The target is a bacterial ParE-like toxin domain-containing protein.

Target sequence: MKYRATPDFWYHYRQLPNEIQELADRCYELLKQDSRYPSLHFKKVGSFWSVRIGVHYRALAVEENEDIVWFWIGTHAEYDQLLRGS

Starting antibody Fv, with heavy and light chains each numbered sequentially: VH: QVQLQQSGPRLVRPSQTLSLTCAISGDSTSSMLDTISWIRQSPSRGLEWLGRTYIKIRGLNDYAVSVKSRITVNPDTSRNQFTLQLNSVTPEDTALYYCAREKFDASLYSAYYFQYWGQGTLVTVSS VL: QSALTQPASVSGSPGQSITISCTGTSSDIGGFDYVNWYQQHPDKAPKVLLYEVSKRPSGVSSRFSGSKSGNTASLTISGLQAEDQADYHCSSLKGSSTHVFGGGTKLTVL

All structures and effects on binding are computed from a model's prediction of the interface, not measured.

## Trial 1: heavy 59 and light 97

With heavy G59→E and light S97→N, the variant underperforms the starting template in silico. Heavy G59 only grazes target L82, whereas E59 rests against target G85. Light residue 97 lies against target Y11 as either serine or asparagine. These contacts do not explain the decline or show which edit causes it.

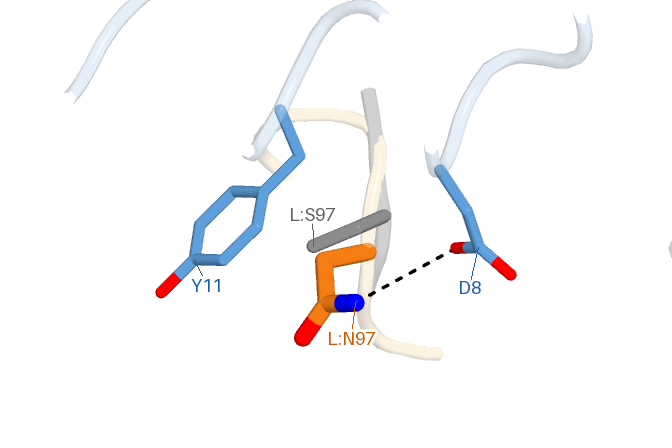
Light S97→N near target D8 and Y11, with the old side chain gray, the new one orange and target residues blue. Throughout, dashed lines are the polar contacts of just the one model drawn; the text counts only contacts that most of the models share.

## Trial 2: heavy 60 and light 96

Heavy L60→W with light S96→Y comes out far behind in the prediction. In the template, heavy L60 fits against hydrophobic target F71 and L82, and light S96 meets target P7. The variant cannot be placed reliably. Either large aromatic ring may crowd its site.

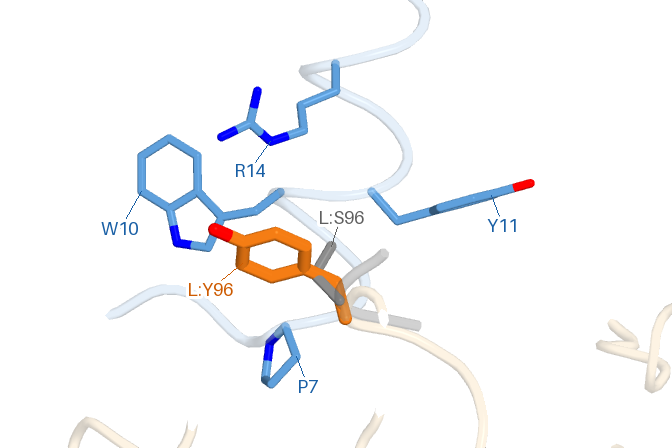
Light S96→Y with target P7, W10, Y11 and R14.

## Trial 3: heavy 33

Heavy L33→D is computed to be strongly unfavorable. The CDR-H1 leucine sits on target V62, V69 and F71, a nonpolar patch on the strands. Although no dependable structure emerges for the variant, a short, charged aspartate probably covers this patch poorly and is costly to bury there.

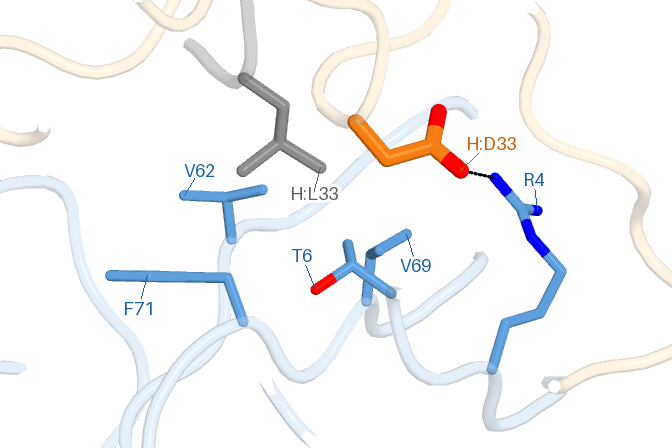
Heavy L33→D with target R4, T6, V62, V69 and F71.

## Trial 4: heavy 54 and 112

The combination of heavy Y54→R and Y112→V is inferior by the score. At heavy 54, a hydrogen bond to target D8 becomes a salt bridge. Heavy Y112 covers target P7 and D8, while the smaller valine scarcely reaches P7. The lost packing may outweigh the new charge pair, or arginine may itself be a poor substitute.

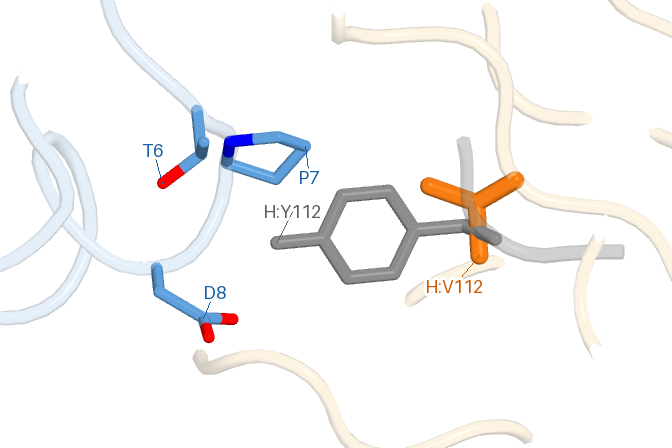
Heavy Y112→V with target T6, P7 and D8.

## Trial 5: heavy 60 and light 96

Pairing heavy L60→F with light S96→N leaves the design behind in the prediction. Phenylalanine keeps the leucine's contacts with target F71 and L82 and adds W72. Light N96 trades packing against target P7 for glancing contact with P7, Y11 and R14. Elsewhere, heavy Y109 loses its hydrogen bond and packing with target D67. The added aromatic contact apparently fails to offset these changes, though neither edit can be singled out.

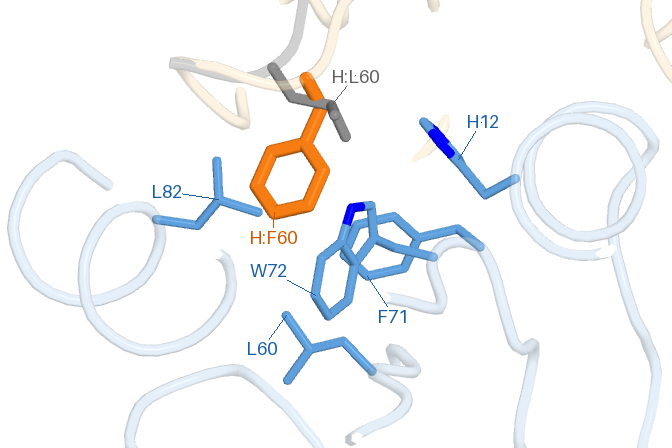
Heavy L60→F with target H12, F71, W72 and L82.

## Trial 6: heavy 33

In silico, heavy L33→Y underperforms by a wide margin. Leucine's fit against target V62, V69 and F71 gives way to an uncertain binding arrangement. Since both aspartate and tyrosine fare badly, the site seems to need a nonpolar side chain of moderate size.

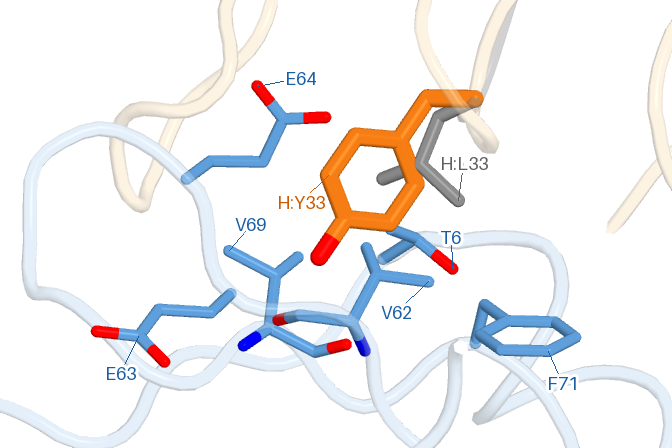
Heavy L33→Y, overlaid on the template's pose, with target V62, E64, V69 and F71.

## Trial 7: heavy 31 and 106

Together, heavy S31→R and A106→K are computed to be unfavorable. Arginine replaces the serine's hydrogen bond to target E64 with a salt bridge. Heavy A106 brushes target E64 and N65, but lysine finds no stable partner. The cost of ordering and partly desolvating a long, charged side chain may exceed what the bridge returns, although the two edits are not separated.

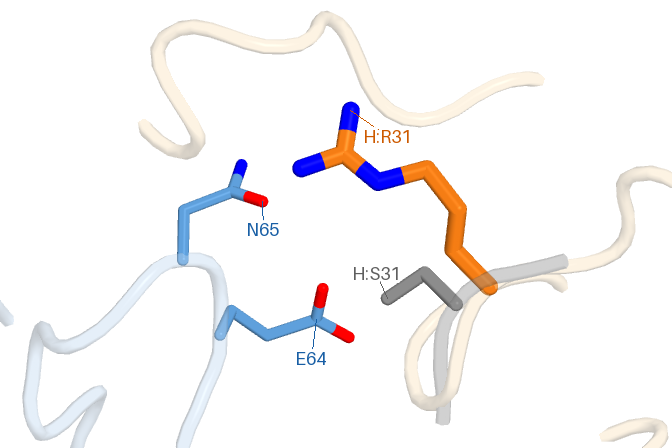
Heavy S31→R with target E64 and N65.

## Trial 8: heavy 57 and 58

By the score, heavy I57→A with R58→K is far inferior. In the template's CDR-H2, I57 lies against target F48 and F71, and R58 against target G85. The variant's contacts cannot be assigned with confidence. Because lysine preserves the charge, losing the isoleucine's hydrophobic bulk is a plausible cause, but the trial does not isolate it.

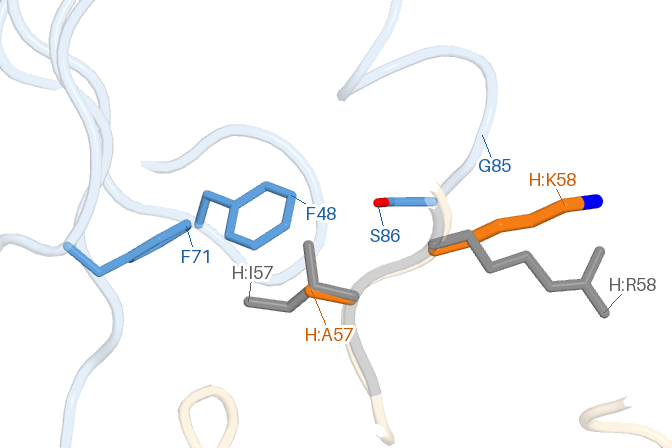
Heavy I57→A and R58→K, overlaid on the template's pose, with target F48, F71, G85 and S86.

## Trial 9: heavy 109 and light 95

Heavy Y109→P with light G95→I comes out ahead in the prediction, and both edits enter the template. The tyrosine contacts target R4, D67 and V69 and hydrogen-bonds to D67. Proline only skims R4, but heavy A106 gains a backbone hydrogen bond to that residue. Where light G95 grazed target Y11, isoleucine packs against target R14 and forms a backbone hydrogen bond with it. Adding proline and removing glycine both restrict the backbone, so either edit may help settle its loop against the target.

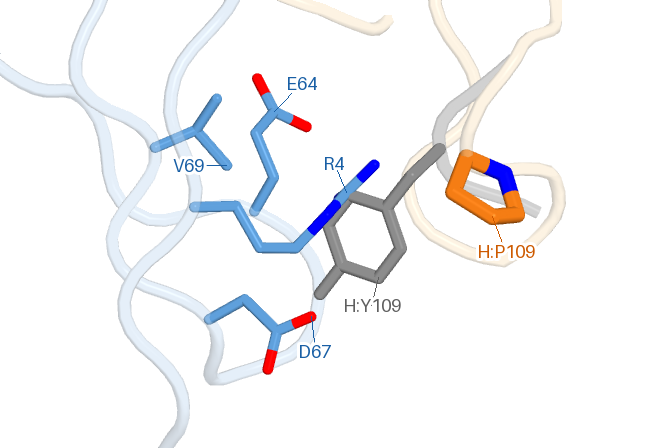
Heavy Y109→P with target R4, E64, D67 and V69.

## Trial 10: heavy 32 and light 96

A variant carrying heavy M32→A and light S96→D underperforms the updated template in silico. Alanine retains the methionine's contact with target V62 and its backbone hydrogen bond to target E64, but no longer reaches target F48. Light residue 96 stays against target Y11. Reduced hydrophobic coverage, a carboxylate beside an aromatic ring, or both may be responsible.

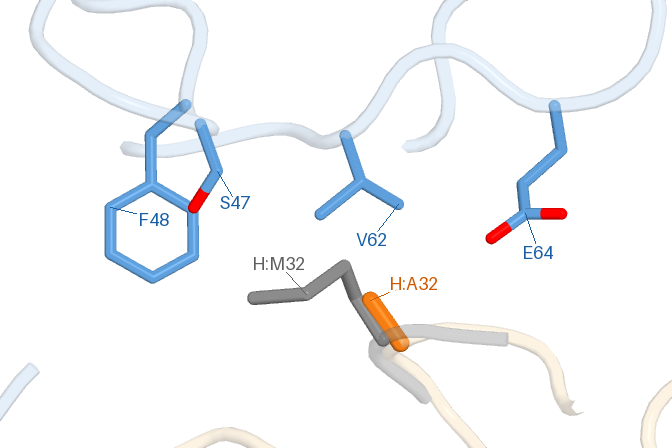
Heavy M32→A with target S47, F48, V62 and E64.

## Trial 11: heavy 31 and 107

Heavy S31→K plus S107→F is inferior by the score. Lysine lies along target E64 and exchanges the serine's hydrogen bond for a salt bridge. Phenylalanine meets target N65, where heavy S107 had no lasting contact. These apparent gains do not explain the result, but as in trial 7, a long cation at heavy 31 accompanies a decline.

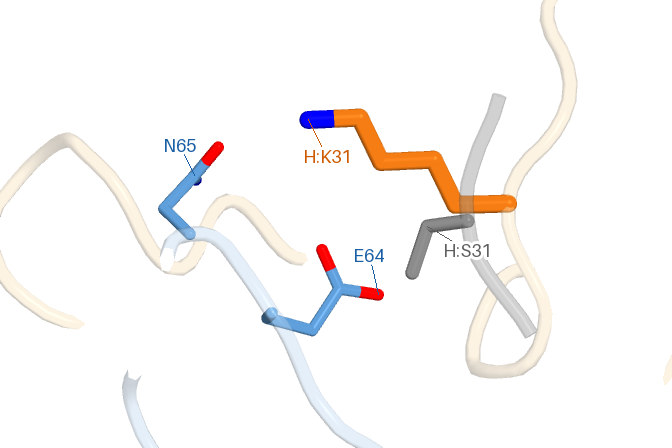
Heavy S31→K with target E64 and N65.

## Trial 12: light 94

Light K94→A is computed to be favorable and is carried forward. Neither residue touches the target consistently, so direct contacts offer no explanation. An indirect effect on CDR-L3 shape or charge is possible.

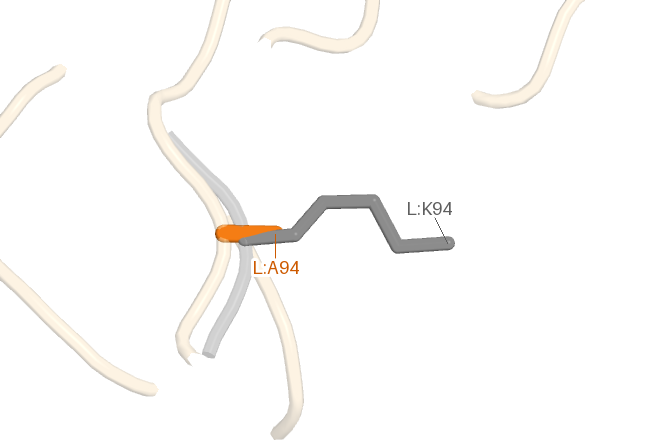
Light K94→A, with no target residue close enough to draw.

## Trial 13: light 96

Light S96→I comes out about level in the prediction, and the template keeps serine. Serine rests against target Y11, which isoleucine hardly reaches. Heavy R52 gains a salt bridge to target D8, light F32 and Y34 pick up target R14 and W10 respectively, and heavy D62 no longer sits near the like-charged D8. Meanwhile, heavy R58 loses target G85, and light I95 loses its backbone hydrogen bond to target R14. These shifts may roughly cancel.

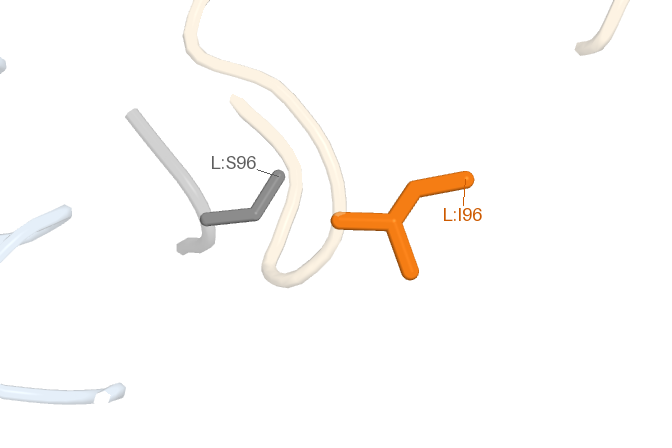
Light S96→I, with the old binder overlaid on the new pose and no target residue close enough to draw.

## Trial 14: heavy 54

Heavy Y54→S falls far behind in the prediction. Tyrosine hydrogen-bonds to target D8, whereas serine makes no persistent contact. Both carry a hydroxyl, which suggests that the reach and bulk of the ring matter here.

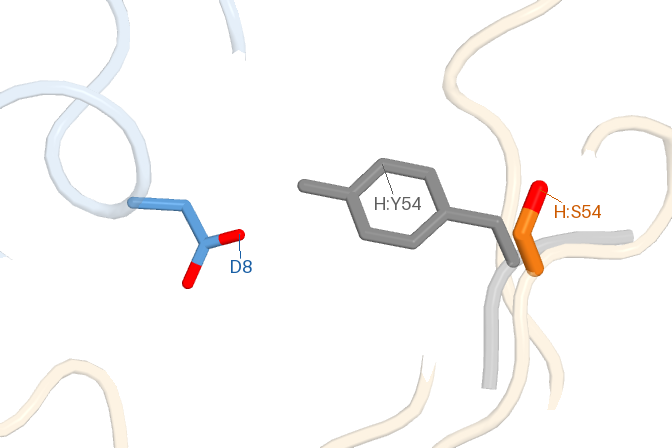
Heavy Y54→S with target D8.

## Trial 15: heavy 52 and light 98

With heavy R52→K and light T98→P, the design outperforms the template in silico, and both edits are kept. Heavy R52, salt-bridged to target D8 in the starting design, only grazes it in this template, and lysine restores the bridge. Light P98 settles against target Y11, where threonine had no stable contact.

Heavy L60 also gains contact with target W72 and L82, and heavy D62 hydrogen-bonds to target H12. In exchange, heavy M32 leaves target F48, light S96 leaves target Y11, and light I95 loses its backbone bond to target R14. The charge pair and new packing may both contribute, but neither edit is tested alone.

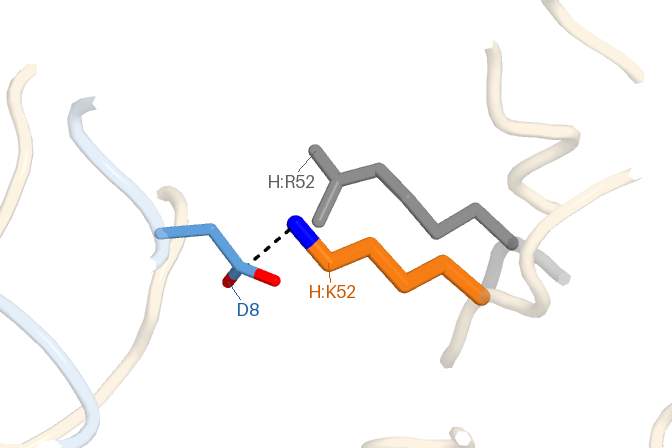
Heavy R52→K with target D8.

## What the predictions favor

The best design carries heavy R52→K and Y109→P with light K94→A, G95→I and T98→P. It is far superior to the start by the score, and its interface is predicted with confidence.

Final sequence: VH: QVQLQQSGPRLVRPSQTLSLTCAISGDSTSSMLDTISWIRQSPSRGLEWLGKTYIKIRGLNDYAVSVKSRITVNPDTSRNQFTLQLNSVTPEDTALYYCAREKFDASLPSAYYFQYWGQGTLVTVSS VL: QSALTQPASVSGSPGQSITISCTGTSSDIGGFDYVNWYQQHPDKAPKVLLYEVSKRPSGVSSRFSGSKSGNTASLTISGLQAEDQADYHCSSLAISSPHVFGGGTKLTVL

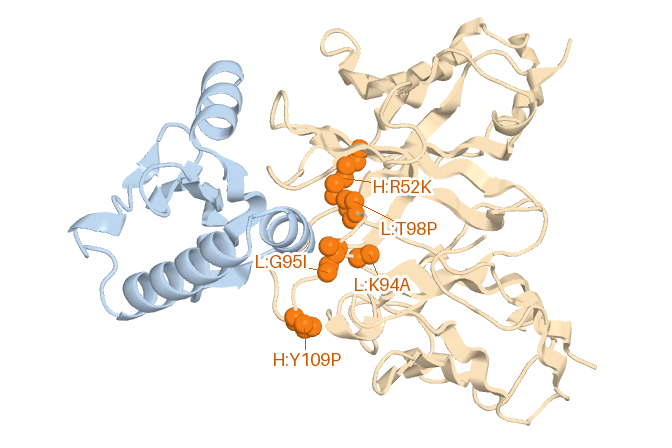
The final complex, with the target pale blue, the binder pale orange and side chains that differ from the start as orange spheres.

On the target's strands, the predictions favor medium-sized hydrophobic side chains: heavy L33 on target V62, V69 and F71, heavy I57 on target F48 and F71, and heavy M32 and L60 alongside. Around target D8, they favor tyrosine's long-reaching hydrogen bond at heavy 54 and a lysine at heavy 52. The helix spanning target P7 to Q15 suits nonpolar and aromatic partners, including heavy Y112 and light I95 and P98. Small residues at heavy 31 and light 94, and proline at heavy 109, complete the preferred set.

The evidence is clearest for heavy L33, heavy Y54 and light A94, since the other preferences rest on paired edits. The predictions argue most directly against aspartate or tyrosine at heavy 33 and against shortening heavy Y54. More tentatively, they disfavor trimming heavy 32, 57 or 112, placing aromatic rings at heavy 60, and adding long cations at heavy 31, even when these form a salt bridge.